The target is a response regulator transcription factor from Enterococcus faecium, possibly just one domain of the full protein.

Target sequence: MSGLRSGAEDYITKPFDLEELLARVEVVLRRNGKSSSNKLLKWKYIEINEKTRAVTARNQAVSLTPKEYELLLYLIRNKAIILPREKIYQKIWGREEEPNSRTLDLHIQRIRNKLQLGQDLRTIYGVCYLLEG

Starting antibody Fv, numbered sequentially along each chain: VH: EVQLQESGPSLVKPSQTLSLTCSVTGDSISKLAISWIRKFPGNKLEYMGYIDEDGGTQYHPSLKSRISITRDTSKNQHYLQLSSVTTEDTATYYCANYLLEYWGEGTLVTVSA VL: DIVLTQSPATLSVTPGDSVSLSCRASQSIQYELHWYQQKSHESPRLLIKYARRLESGIPSRFSGSGSGTDFTLSINSVETEDFGMYFCQQSLYFPTTFGGGTKLEIK

The two are predicted to dock like this:
Amino acid sequence: MSGLRSGAEDYITKPFDLEELLARVEVVLRRNGKSSSNKLLKWKYIEINEKTRAVTARNQAVSLTPKEYELLLYLIRNKAIILPREKIYQKIWGREEEPNSRTLDLHIQRIRNKLQLGQDLRTIYGVCYLLEG
Amino acid sequence: EVQLQESGPSLVKPSQTLSLTCSVTGDSISKLAISWIRKFPGNKLEYMGYIDEDGGTQYHPSLKSRISITRDTSKNQHYLQLSSVTTEDTATYYCANYLLEYWGEGTLVTVSA
Amino acid sequence: DIVLTQSPATLSVTPGDSVSLSCRASQSIQYELHWYQQKSHESPRLLIKYARRLESGIPSRFSGSGSGTDFTLSINSVETEDFGMYFCQQSLYFPTTFGGGTKLEIK
């Protein structure tokens, strides 16, 4: 678990990184959580709390595996941009695994099903993906 | 090289629970996502549901009240249970990987009094 | 649920003929259409995925085309081993659904 707090840098408990401005000591963080779009990502009917990694679709909680979560997050952050399959694979799986199209295909179909994305996630010419925005 | 093989009783009485096993061999894929599909007399195929690598499931809405898909990763086995069966559940049952790229041999289950 | 309508229901041909099998979706499924062959007493065999991608090990005489709602599986110069049932399957919407099949038989 990368617990990245604090901050500051610092450092000491970061499951978290560069976190940025601060709860145990911070009522301000609680209020920033209310107004903090950096921690709550929204797209159409999907909401992601990046701090807790909680995902809801149409106001219902959705359970995603870690890679499904990372893939969804990447697609939402790049909504309305046509993404080649190779670029998506490299971003989510990097060089740590041997690339294969089966892995990406599995995860795309799974998030489509779990989130009921339908036409909102488009396959472009069979080689690219586009999340509508 | 992954191989899938279904097993279980070929005859089940109405109102009982149909129970099938899918055995996965040929690769150490204890976390492989597995789908269950059935083929009715007359060649109609119906997707039943799946279990993913983390044990999460999703079922065909028409079966959701009667179906359970589970697994035992230590044995590389996946299980299908369908409760309260009727003669309309007579079909050949297949397991396959999630993307339906490779399928088991299928097993015919007849529901008859 | 997405309905896939395959036509014709039966296609009788002589080896060497070239044929086309049709699959029509009740609403757009983009490129999320896959083709399977099933011979008697065998399991389905994936031929084409994502409308156009030939699966490894499948002869090049098989090809797929189409997008949206209208899709075609083509077999150039049918061989005796090609006779059997052909199904299409969509994967855009859950639950995934299959067409009713086309039987390719010897004339």

All structures and binding effects described here come from computer prediction, not from laboratory measurement.

The first design combines heavy-chain Y50N with light-chain L92D and is predicted to destabilize the complex severely. In the starting antibody, heavy-chain Y50 in CDR-H2 rests against target R110, while light-chain L92 in CDR-L3 lies against target R112 and G118. The variant has no reliable modelled pose. Both changes trade a good packing surface for a small polar group, which may explain the loss, though their effects cannot be separated. The starting antibody remains the baseline.

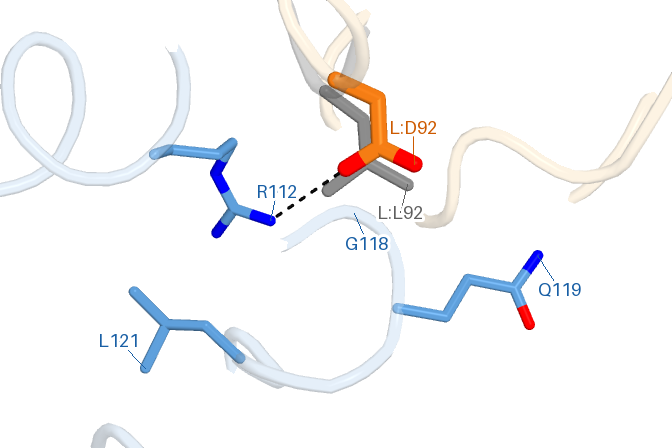
Light-chain L92D, with the old side chain in gray, the new one in orange and target R112, G118, Q119 and L121 in blue. In every panel, a dashed line is a polar contact in that particular model; the text counts only contacts that most of the models share.

Next come heavy-chain Y98T and light-chain Y93T, for a large predicted drop in stability. Heavy-chain Y98, in CDR-H3, covers the helical target residues L106, Q109 and R110, and hydrogen bonds to N113 and the backbone of Q109. Light-chain Y93 touches target G118 and hydrogen bonds to Q119. Threonine keeps a hydroxyl but probably lacks the reach to replace either ring, and the model cannot place this antibody with confidence.

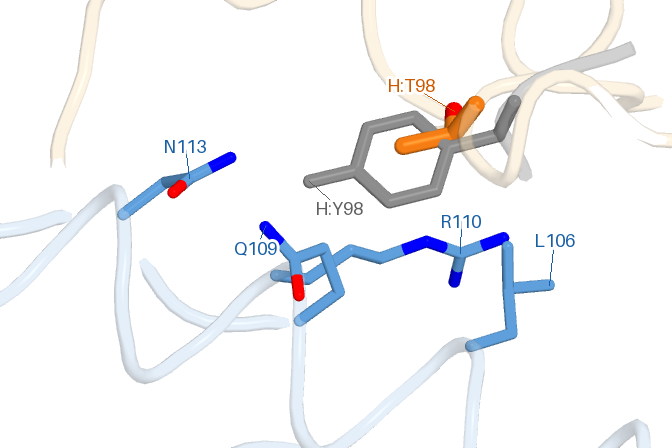
Heavy-chain Y98T beside target L106, Q109, R110 and N113.

Heavy-chain Y50F together with light-chain Y31M is predicted to stabilize the complex. Without its hydroxyl, the heavy-chain ring moves from target R110 to K114. In CDR-L1, light-chain Y31 packed against target Y125, whereas the methionine finds no lasting partner. Elsewhere, the backbone of light-chain S91 gains a hydrogen bond to target Q109, light-chain Y50 loses its own bond to that residue, and heavy-chain L99 leaves target D105. These exchanges do not clearly explain the gain or single out either change. Both carry forward into the new baseline.

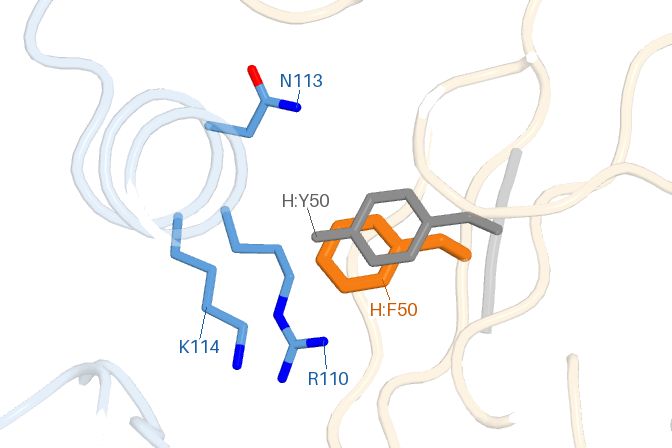
Heavy-chain Y50F near target R110, N113 and K114.

Changing two CDR-L3 neighbors, light-chain L92F and Y93L, is predicted to destabilize the complex. In the baseline, these residues sit against target R112 and the G118–Q119 loop. Leucine cannot make the tyrosine's hydrogen bond to Q119, and phenylalanine may fit poorly where leucine sat. With no dependable pose, both explanations remain tentative, and the pair is dropped.

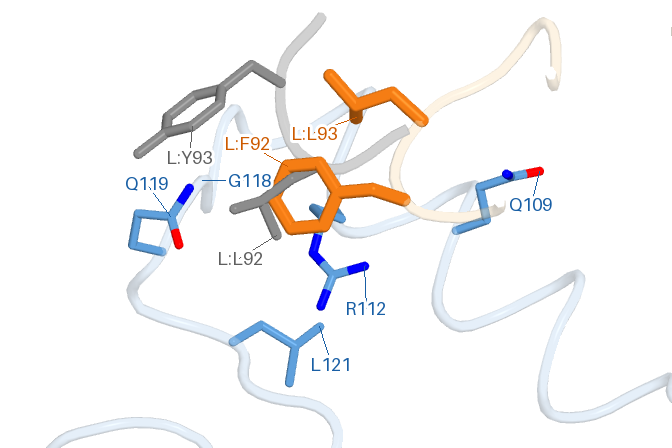
Light-chain L92F and Y93L with target Q109, R112, G118, Q119 and L121.

On its own, heavy-chain Y98W brings a sharp fall in predicted stability. The tyrosine it replaces both packs on the target helix and hydrogen bonds to N113 and the Q109 backbone. Tryptophan is larger and presents its hydrogen bond donor in a different place, so it may not reproduce that arrangement in these surroundings. No convincing pose emerges, and the baseline stands.

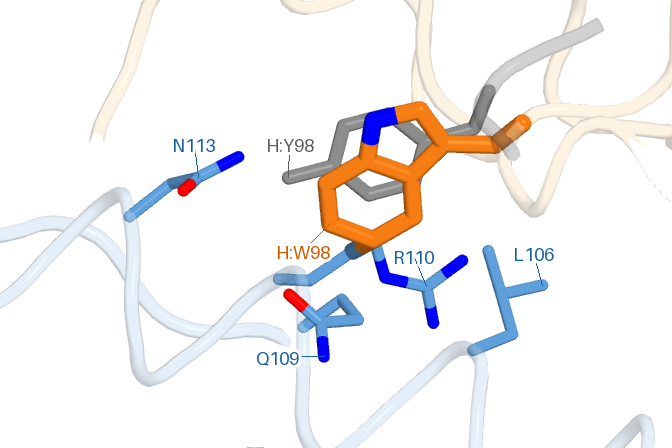
Heavy-chain Y98W against target L106, Q109, R110 and N113.

Light-chain L92F, now tested alone, is predicted to be strongly destabilizing. The leucine's packing on target R112 and G118 gives way to an uncertain binding mode. Since both side chains are hydrophobic, the likely issue is shape: a broad, rigid ring may not settle where a branched leucine does.

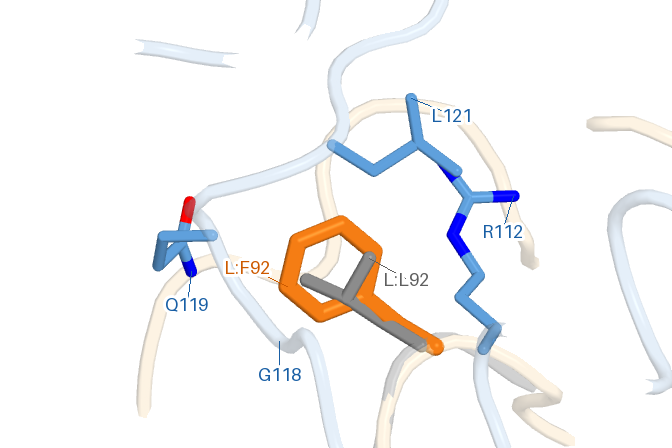
Light-chain L92F laid onto the earlier design's pose, near target R112, G118, Q119 and L121.

With heavy-chain L99Y, the predicted complex becomes much less stable. This CDR-H3 leucine lies against target L106 and Q109, a natural setting for a compact nonpolar group. Tyrosine adds length and a polar tip that may be hard to accommodate, although the modelled pose is too uncertain to confirm crowding. The leucine stays.

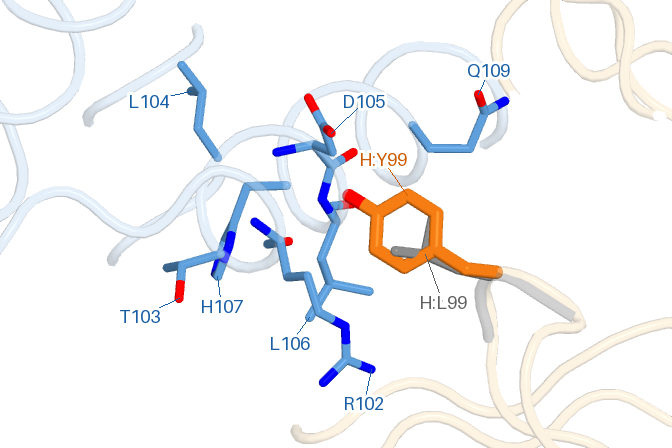
Heavy-chain L99Y laid onto the earlier design's pose, beside target R102, D105, L106 and Q109.

Pairing heavy-chain G56I with heavy-chain Y98W is also predicted to destabilize the complex greatly. G56, in CDR-H2, has no consistent target contact, while Y98 provides the helix packing and hydrogen bonds described above. The variant yields no trustworthy pose. Because the tryptophan alone already does badly on this baseline, all we learn about the isoleucine is that it does not rescue it.

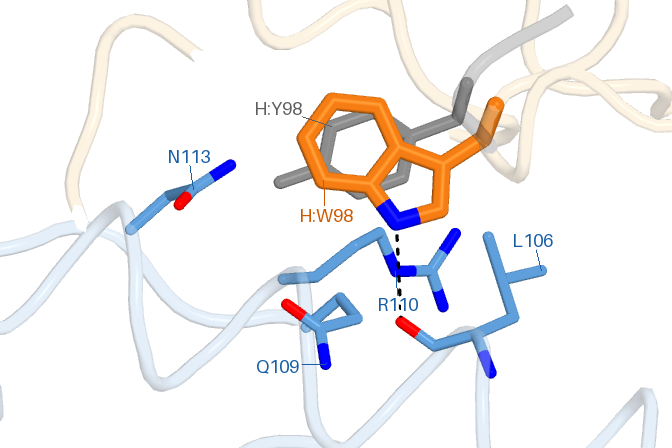
Heavy-chain Y98W with target L106, Q109, R110 and N113.

The next design, heavy-chain A33L plus D52N, lowers predicted stability. In CDR-H1, leucine packs against target R110, which alanine only grazed. Neutralizing D52 removes an unfavorable approach to target E68, but also its salt bridge to K114, and the asparagine merely brushes R110. Heavy-chain E53 now comes close to E68 instead, while heavy-chain F50, D54 and Q58 lose contacts. The added packing apparently cannot make up for these losses, so neither change is kept.

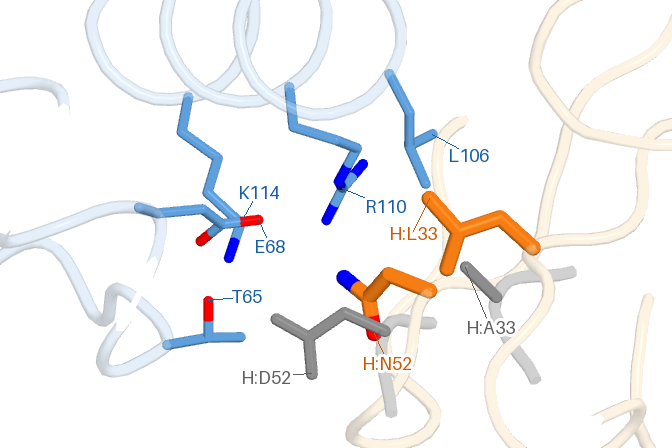
Heavy-chain D52N and A33L among target T65, E68, L106, R110 and K114.

Heavy-chain Y98R with light-chain S28L is predicted to destabilize the complex. The arginine still touches target L106 but gives up the tyrosine's contacts with Q109, R110 and N113. Light-chain position 28 keeps its hydrogen bond to target Q119, which uses the binder's backbone and so needs no serine. Heavy-chain D52 switches its salt bridge from target K114 to R110, and heavy-chain D54 takes up K114. Lost helix coverage is a plausible cause, and a positive side chain may be unwelcome among the target's arginines.

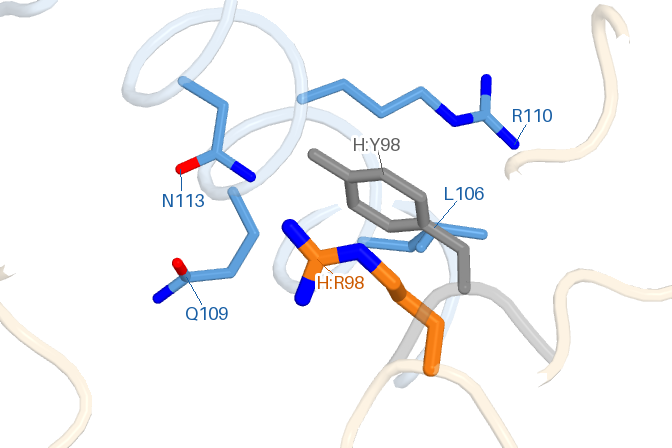
Heavy-chain Y98R near target L106, Q109, R110 and N113.

Combining heavy-chain Y98W with light-chain Y93L is predicted to stabilize the complex greatly. The antibody shifts on the target. Where the heavy-chain tyrosine reached toward R110 and N113, tryptophan spreads over R102, D105, L106 and Q109. Light-chain residue 93 leaves target G118 and Q119 and, as leucine, packs against R112 and N113. Heavy-chain D52 exchanges its salt bridge with target K114 for one with R110 and escapes E68, while heavy-chain E53 gains a hydrogen bond to T103.

The same tryptophan was very unfavorable with tyrosine at light-chain 93, so its value depends on the partner change. Perhaps the smaller leucine permits a pose in which the larger ring fits. Both changes enter the baseline.

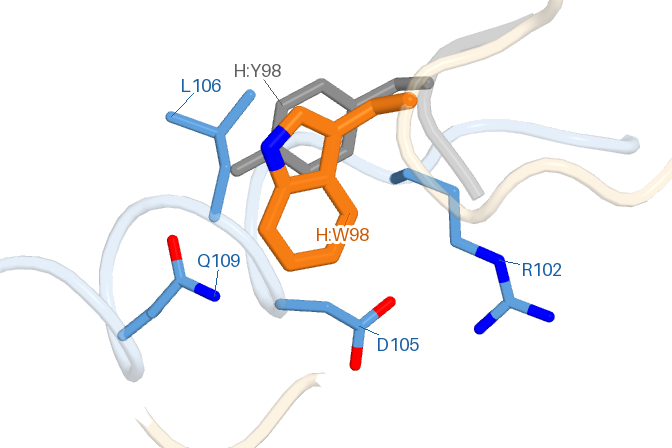
Heavy-chain Y98W with target R102, D105, L106 and Q109, the old binder laid onto the new pose.

Heavy-chain D52L causes a major predicted loss of stability. In the shifted baseline, the aspartate touches target L106 and forms a salt bridge with R110. Leucine might suit L106, but it cannot pair with arginine, and the variant has no well-defined pose. As with the earlier design containing D52N, the result suggests that negative charge matters here.

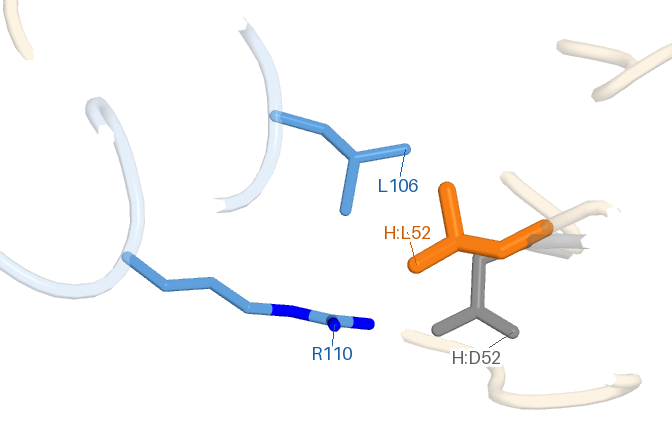
Heavy-chain D52L laid onto the earlier design's pose, next to target L106 and R110.

Light-chain M31Y and L92F together are predicted to destabilize the complex heavily. The first restores the original tyrosine at a position where methionine makes no stable contact. The second replaces a leucine that still packs on target R112 and G118. No reliable pose results. The phenylalanine is the natural suspect given its earlier showing alone, but a cost from the tyrosine cannot be excluded.

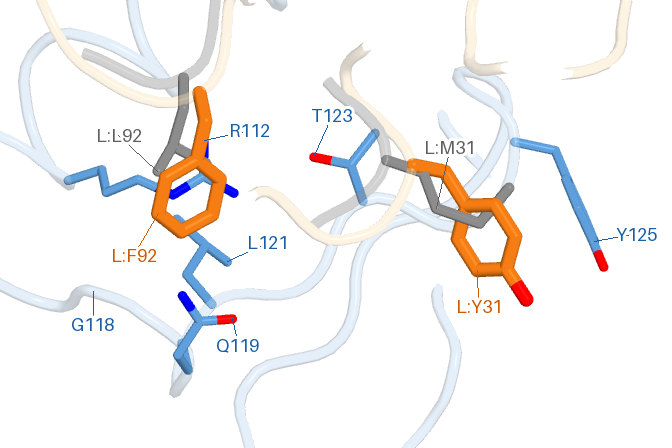
Light-chain L92F and M31Y with target R112, G118, Q119, L121, T123 and Y125.

Heavy-chain F50Y, another return to a starting residue, is predicted to stabilize the complex. Phenylalanine packed only against target R110. Tyrosine keeps that contact, adds packing on L106 and hydrogen bonds to R110. The shifted pose seems to give the hydroxyl a partner it lacked in the starting complex, and the change joins the baseline.

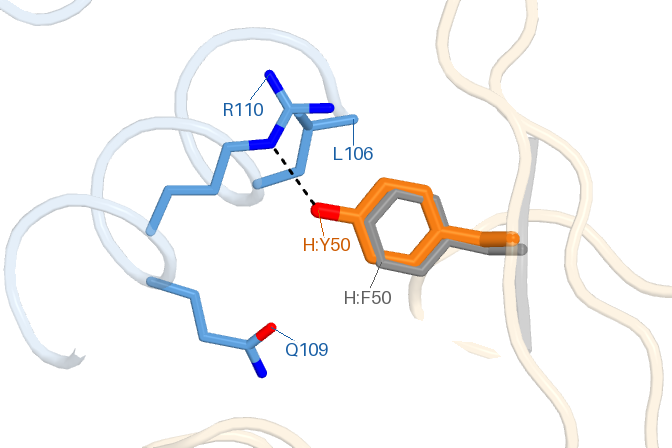
Heavy-chain F50Y beside target L106, Q109 and R110.

For light-chain S91T with L92G, predicted stability falls steeply. S91 hydrogen bonds to target Q109 through its backbone, which threonine could in principle also do. Glycine, however, removes the side chain that packs on target R112 and G118, and it may loosen CDR-L3. The model finds no settled pose, so the cost cannot be divided between the changes. Neither is retained.

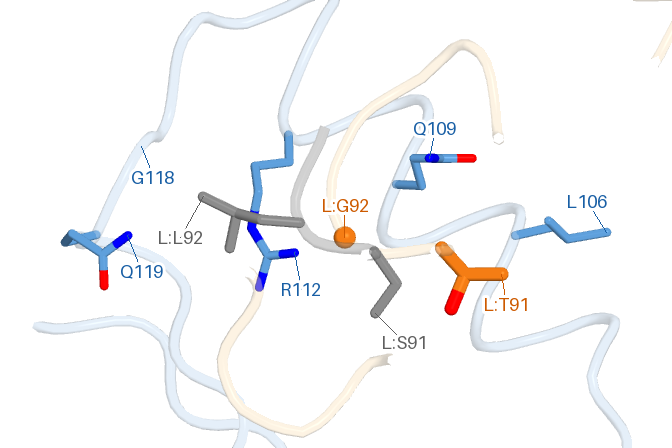
Light-chain L92G and S91T near target L106, Q109, R112, G118 and Q119.

Light-chain Y50W plus L93V is predicted to destabilize the complex by a wide margin. This tyrosine, in CDR-L2, hydrogen bonds to target R102 and lies against T123 and G126, while L93 packs on target R112 and N113. Tryptophan lacks the hydroxyl and valine has less reach, so either could be responsible. The pose is again uncertain, and the baseline is unchanged.

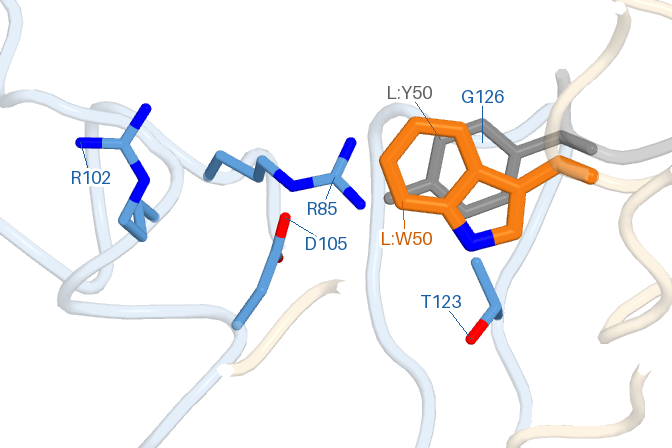
Light-chain Y50W with target R85, R102, D105, T123 and G126.

The best design overall is the one that restored heavy-chain Y50. It differs from the start by heavy-chain Y98W and light-chain Y31M and Y93L, and is predicted to form a much more stable complex with a confidently modelled interface.

Final sequences: VH: EVQLQESGPSLVKPSQTLSLTCSVTGDSISKLAISWIRKFPGNKLEYMGYIDEDGGTQYHPSLKSRISITRDTSKNQHYLQLSSVTTEDTATYYCANWLLEYWGEGTLVTVSA VL: DIVLTQSPATLSVTPGDSVSLSCRASQSIQMELHWYQQKSHESPRLLIKYARRLESGIPSRFSGSGSGTDFTLSINSVETEDFGMYFCQQSLLFPTTFGGGTKLEIK

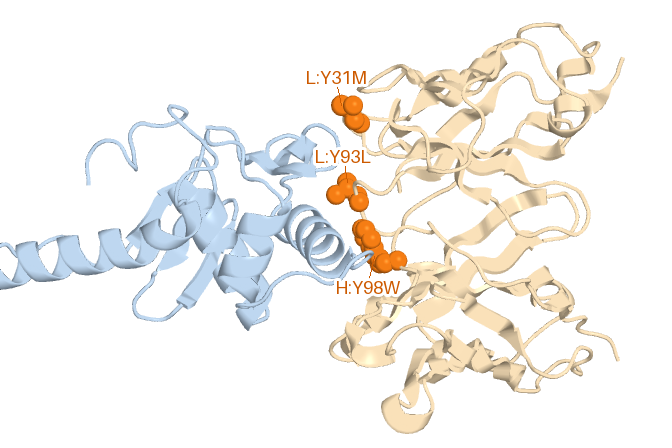
The whole final complex, with the target in pale blue, the binder in pale orange and side chains that differ from the start as orange spheres.

For this target, the predictions favor broad packing along the helical surface from R102 to N113, with acidic and hydrogen bonding partners for its arginines. Heavy-chain W98 covers the R102 end, provided it comes with light-chain L93 against target R112 and N113. Target R110 is well served by a tyrosine at heavy-chain 50 and an aspartate at heavy-chain 52. Leucines are favored at heavy-chain 99 and at light-chain 92, the latter against target R112 and G118. Light-chain Y50 hydrogen bonds to target R102, and the final model has salt bridges from heavy-chain E53 to target R95, heavy-chain E101 to R102 and light-chain E32 to R112, though those acids were never varied.

The predictions argue against aromatic rings at light-chain 92 or heavy-chain 99, against removing the charge at heavy-chain 52, and against tryptophan at heavy-chain 98 while light-chain 93 is still tyrosine. Designs that shrank the main packing side chains also tended to fare badly, the pairing of light-chain Y93L with the larger heavy-chain ring being the notable exception.